# Mutations in a minibinder modelled against YceD

The target was YceD, the large ribosomal RNA subunit accumulation protein from Pseudomonadota. Its binding site combined helices, strands and loops, with acidic side chains lying among hydrophobic ones. All structures and binding outcomes here were computed, and experiments might show something different.

Target sequence: MSTRLPIEVNPFRLIEQRRELDGEFPINRFSRIADLLADNEGVIEATLSFGKNELNLPSIHGHLTGQLQLICQRCMKSCIYIIDHPIDLVMVTSDEAAERLQGSHETYLVEEGRIFLQDFVEDEILLNIPQMVMHDQCDPARPLIEALPETVSQTLDDEKENPFAVLQNLKKPGNLN

Starting binder, 63 residues: QSRRYREIDEFKEEVREELKKAPPEIKPQIEFILKILEHAPKMKRWSRAIEVLKKRLEVLKSQ

In silico complex, binder last:
């Protein structure tokens, strides 16, 4: 795929030029999230605008869009997670500068005047992947229309040590009020 | 710089201790926090990453 995005940029030079960059990041190049993916096909699209914000701080504004096929932690099949994530970051050159802006701005540390754009995007993805990756409803091992629905709820008292009183199936010894 | 690594290492140890105590149903979520923390020293937003993950851990502990 032809890319319009450079691999590595000097963000301060782009900020001076007020550049806008558009491009795509192949998902199969994201090594840090790779074992979370059910399928690594596709791209994440990025739009990045370099400039100064209303307080005259060097900044990147933009947006990431796309989707990831993650592994559902309940059924172990593919689960689509939609990426639709705004970017609004102030560029800083030291941890001390980041600390001074903490609370008022989100910051991105620029070391040696360089950002590797693939890592920049993957950082944002890592910060936004949900805590538990699951379908809203997934019980694919259990047919919904077969004769199990109500009786199954009655047998769920078993291995989960839960104060979960539910169901008439249950039964840990401690659950019998 | 050294504060970054120290702060990350201290939180990783806290997560490992919570993982030992956690009920089985939430262990995978705590393991995911630890997985993200393995990458934190190279993240250019490491302080934000720590803040987000601490909040996630607190939610899990309150279950």
């Amino acid at each position: 795929m032809s890319t319009r995005l450079p691999i590595e940029v000097n963000p301060f030079r782009l900020i001076e030029q007020r550049r806008e960059l558009d491009g795509e990041f192949p998902i199969n190049r994201f090594s840090r999230i790779a074992d979370l993916l059910a399928d690594n096909e596709g791209v994440i699209e990025a739009t990045l605008s370099f400039g100064k914000n209303e307080l005259n701080l060097p900044s990147i504004h933009g947006h990431l869009t796309g989707q990831l096929q993650l592994i559902c932690q309940r059924c172990m099949k593919s689960c689509i997670y939609i990426i639709d994530h705004p970017i609004d970051l102030v560029m800083v050159t030291s941890d001390e500068a980041a600390e001074r802006l903490q609370g008022s701005h989100e910051t991105y540390l620029v070391e040696e005047g360089r950002i590797f754009l693939q890592d920049f995007v993957e950082d944002e993805i890592l910060l936004n992947i949900p805590q538990m990756v699951m379908h809203d409803q997934c019980d694919p091992a259990r047919p919904l229309i077969e004769a199990l629905p109500e009786t199954v709820s009655q047998t769920l008292d078993d291995e989960k040590e839960n104060p979960f009183a539910v169901l008439q199936n249950l039964k840990k010894p401690g659950n019998l009020n | 710089q050294s504060r970054r690594y120290r702060e990350i290492d201290e939180f990783k140890e806290e997560v490992r201790e919570e993982l030992k105590k956690a009920p089985p149903e939430i262990k995978p979520q705590i393991e995911f926090i630890l997985k993200i923390l393995e990458h934190a020293p190279k993240m250019k937003r490491w302080s934000r990453a720590i803040e987000v993950l601490k909040k996630r851990l607190e939610v899990l502990k309150s279950q």

The binder had three helices. At the start, R3 and R4 in helix 1 formed salt bridges with target acids, and helix 2 lay against target R32, L36, I129 and M132. The following loop, carrying M43, K44 and R45, met the target's strands and the helix bearing D123, E124 and L127. Helix 3 reached from target D95 to Q131. All mutations below were in the binder.

## 1. E38->K and S47->F

With E38->K and S47->F, the design was a better predicted binder than the start. In helix 3, serine 47 had only grazed target Q102, whereas phenylalanine lay against target D95, A98 and E99. Neither residue at position 38, in helix 2, made a steady contact. The ring's added packing was the likelier cause, although lysine may also have suited the acidic target. Both mutations were kept.

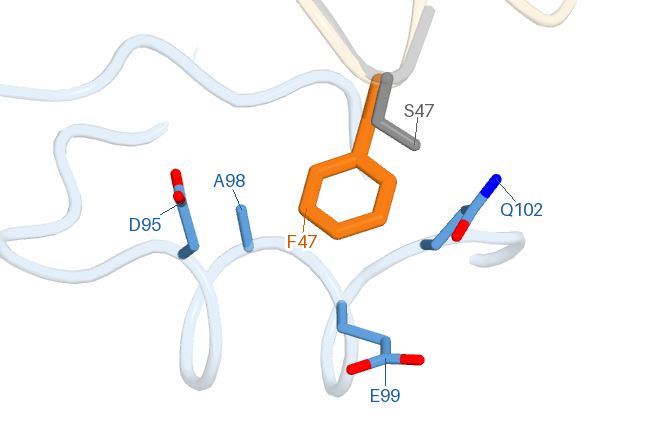
S47->F beside target D95, A98, E99 and Q102, with the old side chain in gray, the new one in orange and target residues in blue. Only one of the repeated predictions is pictured each time, with dashes for its possible hydrogen bonds; the text goes by what most predictions agree on, which may be fewer bonds.

## 2. A49->M

A49->M gave a better predicted binder than the best design so far. This helix 3 alanine had scarcely reached target L127, but methionine packed against both L126 and L127, probably filling space over the leucines. The backbone of binder Q29 also gained a hydrogen bond to target Q131. M49 was carried forward.

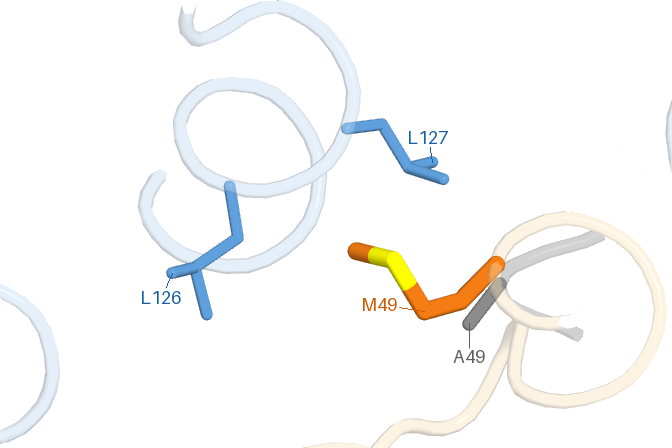
A49->M beside target L126 and L127.

## 3. K35->P and R45->K

Combining K35->P with R45->K produced a much poorer predicted binder. Binder K35 had rested on target L36, while R45 had touched target L89, Y108 and L127, formed salt bridges with E106 and E124, and hydrogen-bonded to the T107 backbone. The mutant could not be placed reliably on the target. Proline may have disrupted helix 2, or lysine may have failed to replace arginine's branched bonding group.

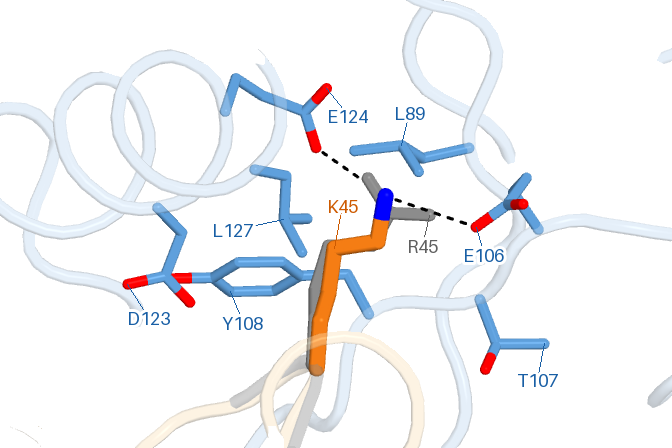
R45->K with target L89, E106, T107, Y108, E124 and L127.

## 4. K44->F and R45->H

The loop mutations K44->F and R45->H also made a far poorer predicted binder. Phenylalanine kept lysine's packing on target Y108, L109 and E111, but lost the E111 salt bridge and the backbone hydrogen bonds to L109 and D123. Histidine retained much of arginine's packing and hydrogen-bonded to target T107 and E124, yet formed no salt bridges. Packing alone apparently could not replace positive charge here.

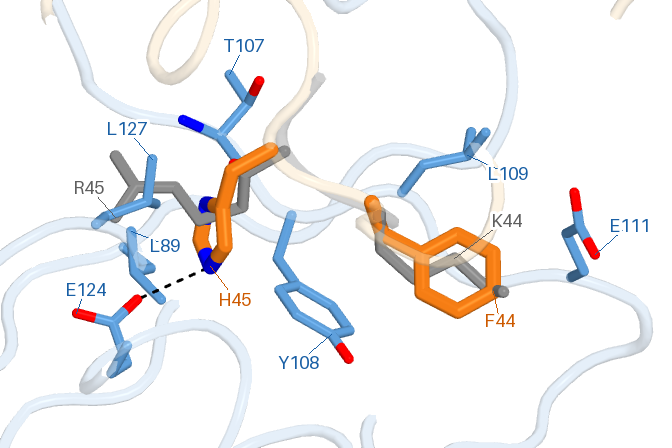
K44->F and R45->H among target L89, T107, Y108, L109, E111 and E124.

## 5. H39->E

The design with H39->E was a poorer predicted binder. In helix 2, histidine had packed on target R32 and L126 and hydrogen-bonded to the R32 backbone. Glutamate held no steady contact, the binder shifted, and its K35 left target L36. An acid might seem suited to a nearby arginine, but the ring's fit and hydrogen bond probably mattered more.

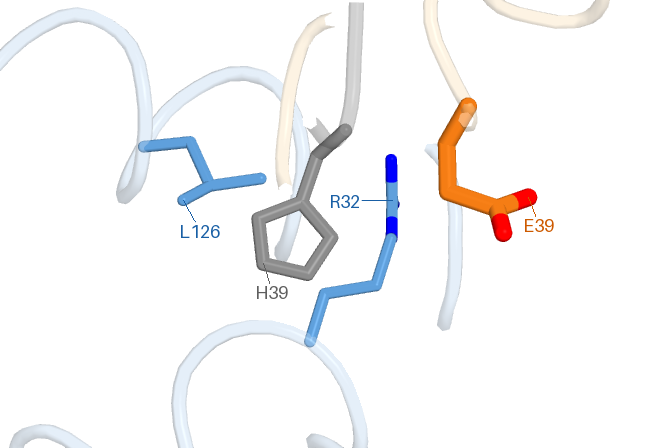
H39->E near target R32 and L126.

## 6. M43->F

M43->F in the loop yielded a poorer predicted binder. Phenylalanine kept methionine's contacts with target D123 and L126 and added L127. Other contacts appeared elsewhere, but binder M49 lost target L126 and binder K35 lost target L36. The rigid ring may have crowded its neighbours where flexible methionine had fitted.

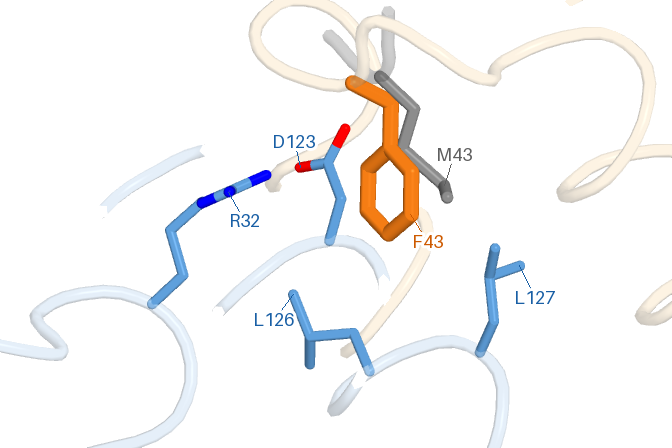
M43->F with target R32, D123, L126 and L127.

## 7. H39->W and M49->V

A poorer predicted binder resulted from H39->W with M49->V. Tryptophan still covered target R32 and L126 but lacked histidine's hydrogen bond. Valine reached target L127 without reaching L126, and the backbone of binder K44 lost its bond to target D123. Either the altered ring or the shorter side chain could have been responsible.

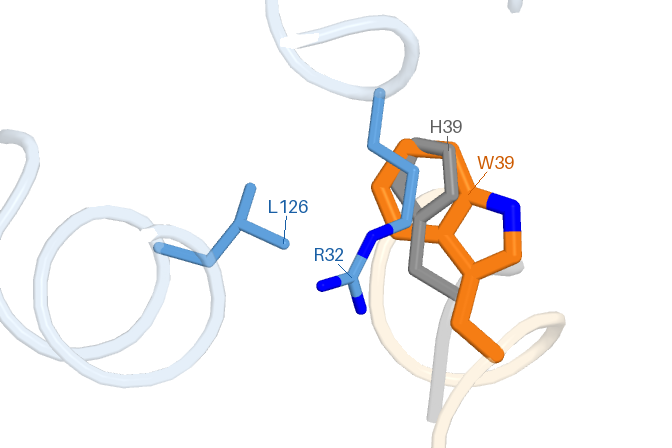
H39->W against target R32 and L126.

## 8. Q29->A and K44->M

Together, Q29->A and K44->M gave a much poorer predicted binder. Alanine in helix 2 still touched target M132, though the backbone bond to Q131 disappeared. Methionine preserved lysine's packing and its backbone bond to target D123, but not the E111 salt bridge or the backbone pairing with L109. This suggested that a similar shape without charge was insufficient, although Q29->A may have contributed.

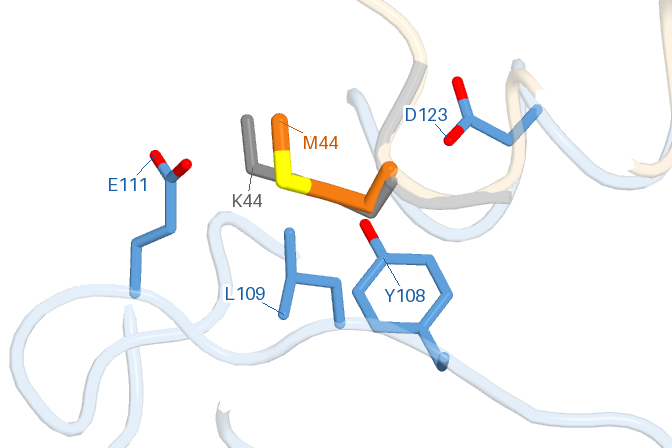
K44->M with target Y108, L109, E111 and D123.

## 9. F47->K and M49->V

The design carrying F47->K and M49->V was a far poorer predicted binder. Lysine formed a salt bridge with target E99 but gave up the ring's packing on D95 and A98, while valine again fell short of target L126. The new charge pair apparently did not compensate for the reduced packing along helix 3.

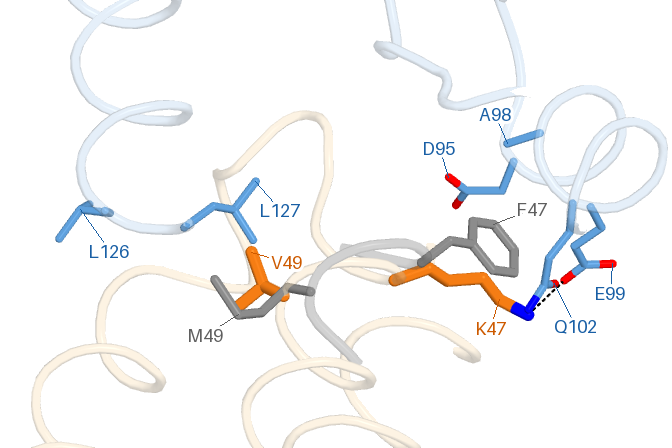
F47->K and M49->V with target D95, A98, E99, L126 and L127.

## 10. K35->Y and K44->Y

K35->Y with K44->Y led to a much poorer predicted binder. Tyrosine 35 stayed on target L36 and added a hydrogen bond to the target R32 backbone. Tyrosine 44, however, retained only packing on target Y108, losing lysine's salt bridge and backbone bonds, and the binder moved. The losses in the loop were the more plausible cause.

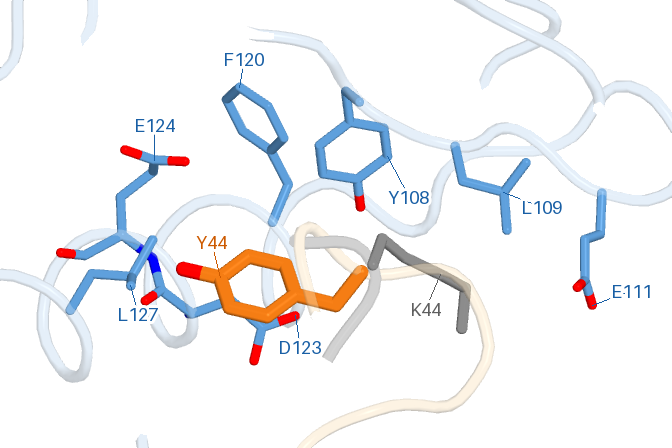
K44->Y near target Y108, L109, E111 and D123.

## 11. R48->W

On its own, R48->W made a far poorer predicted binder. This helix 3 arginine had formed a salt bridge with target E106 and packed on L127. Tryptophan merely lay against E106. The position therefore seemed to need a long, positive side chain that could serve both the acid and the leucine.

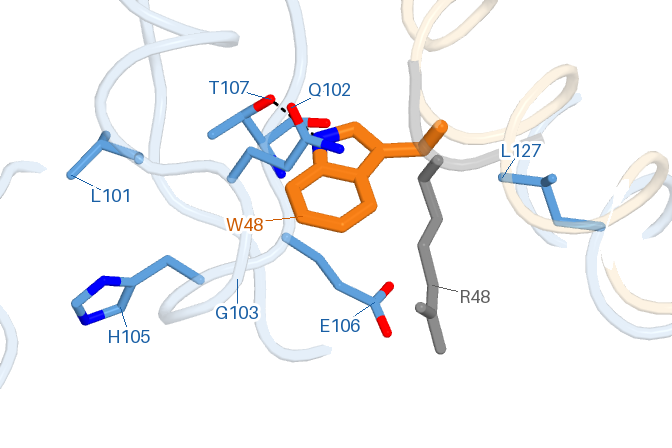
R48->W with target Q102, E106, T107 and L127.

## 12. H39->E and M49->L

Pairing H39->E with M49->L gave a much poorer predicted binder. Glutamate touched target R32 but lost histidine's hydrogen bond and L126 contact, and the binder was displaced. Leucine, like valine, reached only target L127. The decline exceeded that from H39->E alone, suggesting that unbranched methionine fitted position 49 better.

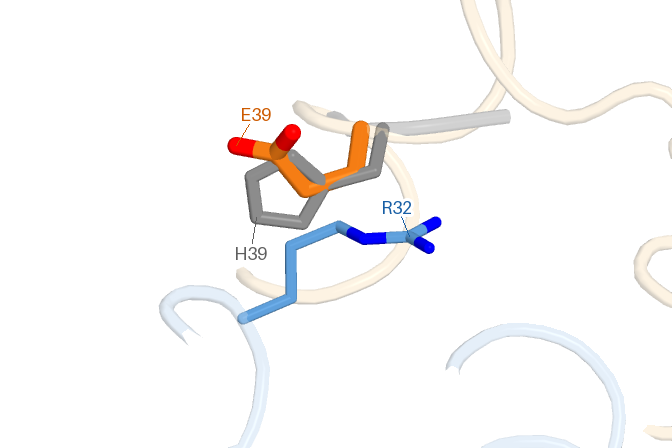
H39->E near target R32, with the old binder superimposed on the new pose.

## 13. I33->E and R56->L

With I33->E and R56->L, the design was a far poorer predicted binder. Position 33 in helix 2 remained at the margin of the interface. In helix 3, R56 had hydrogen-bonded to the target I129 backbone and packed on Q131, whereas leucine made no lasting contact. The binder shifted, and its M43 left target D123 and L126. Losing arginine's bond may have loosened this end, or glutamate may have disturbed the binder's own packing.

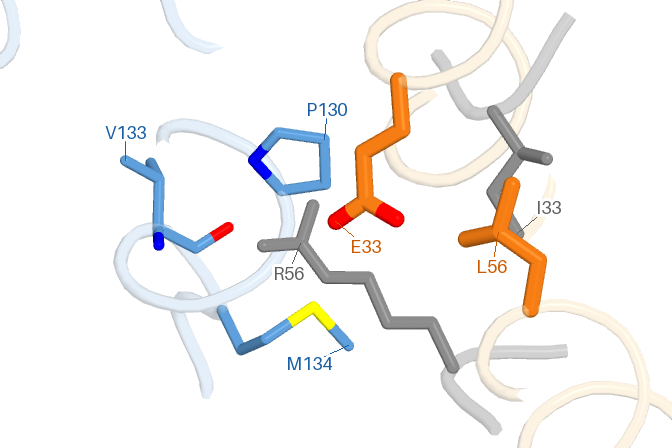
I33->E and R56->L near target P130, V133 and M134, with the old binder superimposed on the new pose.

## 14. F47->N and R56->L

F47->N and R56->L together produced a poorer predicted binder. Asparagine only brushed target E99, abandoning phenylalanine's broad contact. Leucine packed on target Q131 this time, but its side chain could not hydrogen-bond to the I129 backbone, and the binder again moved. The cost of each mutation could not be separated.

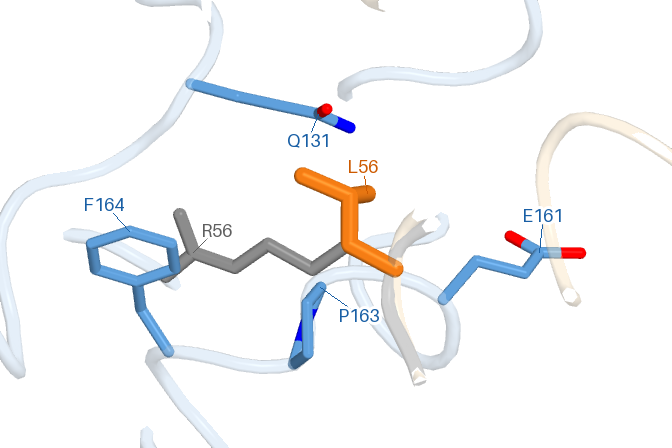
R56->L near target Q131, E161, P163 and F164, with the old binder superimposed on the new pose.

## 15. F32->L and W46->Y

The design with F32->L and W46->Y was a better predicted binder. In helix 2, leucine kept phenylalanine's contact with target L36 but left I129 and Q131. In helix 3, tyrosine lost tryptophan's packing and hydrogen bond with target D95. Meanwhile, binder P28 met target Q73, and binder I36 met target L126 and I129. Smaller side chains may have let helix 2 settle more closely, though neither mutation was tested alone. Both were retained.

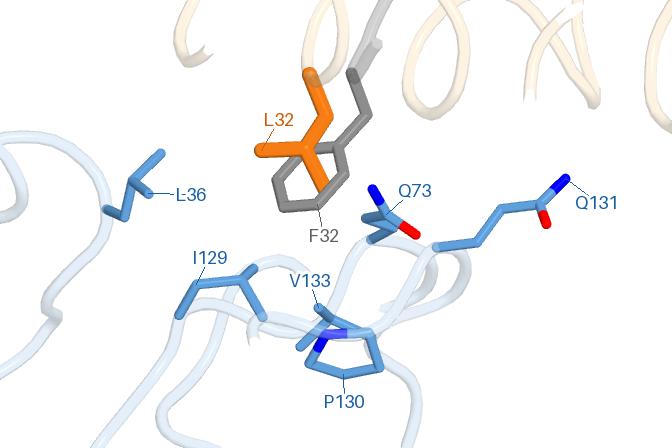
F32->L among target L36, Q73, I129, P130 and Q131.

## 16. L32->K and K44->Q

L32->K with K44->Q was a much poorer predicted binder than the new best design so far. Lysine 32 stayed on target L36 and bonded to the P130 and Q131 backbones, but binder P28 lost target Q73 and binder I36 lost target I129. Glutamine 44 kept the backbone bonds but replaced the salt bridge to target E111 with a hydrogen bond. Removing charge from the loop, or adding it beside a hydrophobic patch, could explain the decline.

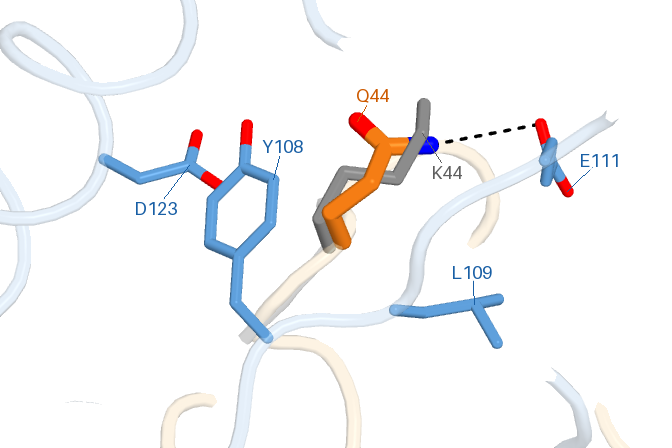
K44->Q with target Y108, L109, E111 and D123.

## 17. L60->T

L60->T gave a comparable predicted binder. Threonine, near the end of helix 3, largely lost leucine's contact with target Q131, but binder Q29 and V59 engaged that residue instead, perhaps compensating. The best design so far kept L60.

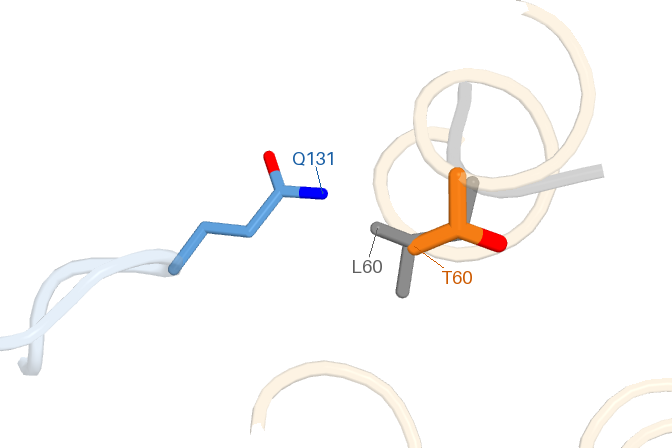
L60->T beside target Q131.

## 18. R3->Y and K44->Y

A far poorer predicted binder came from R3->Y with K44->Y. Tyrosine 3 lost arginine's salt bridge to target E99 and had no stable partner. Tyrosine 44 lost all of lysine's contacts and only skimmed target D95, while the backbone of binder R45 lost its bond to target D123. Both mutations removed charge pairs, so either could have contributed.

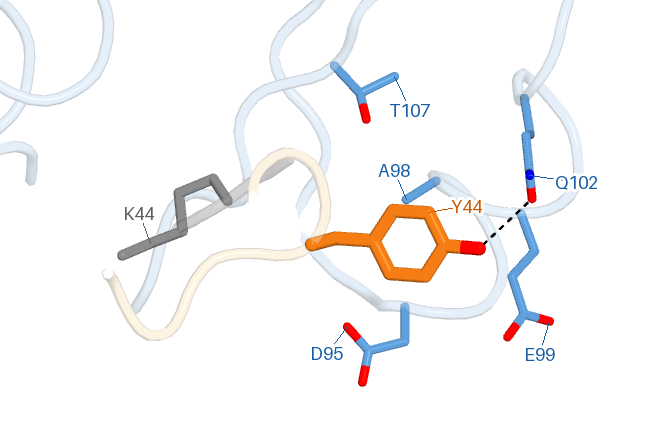
K44->Y near target D95, A98, E99, Q102 and T107, with the old binder superimposed on the new pose.

## The best design and what the predictions favored

Design 15 was the best overall, combining F32->L, E38->K, W46->Y, S47->F and A49->M. It was a far better predicted binder than the start, with a confidently modelled interface in which binder K38 formed a salt bridge with target D35.

Final binder: QSRRYREIDEFKEEVREELKKAPPEIKPQIELILKILKHAPKMKRYFRMIEVLKKRLEVLKSQ

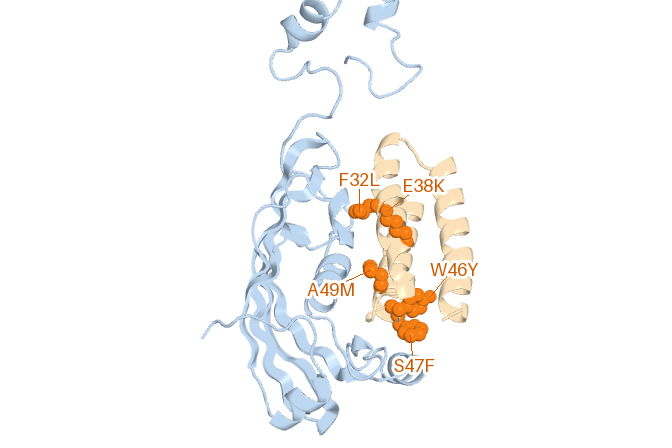
The whole final complex, with the target in pale blue, the binder in pale orange and side chains differing from the start as orange spheres.

The predictions favored long, positive side chains at the centre of the interface: binder K44 for target E111, R45 for E106 and E124, and R48 for E106. Every design that replaced one was a much poorer predicted binder, although only R48 was changed alone. Around them, the preferred residues were flexible methionines at 43 and 49 by target L126 and L127, and phenylalanine at 47 against target D95, A98 and E99. Binder H39 and R56 supplied hydrogen bonds to the target backbone, and leucine at 32, introduced with Y46, suited target L36. Position 60 tolerated threonine.

The predictions argued against removing the central charges, placing an acid at 39 or an aromatic ring at 43 or 48, and using branched side chains at 49 or polar ones at 47, though those last two rested on paired mutations.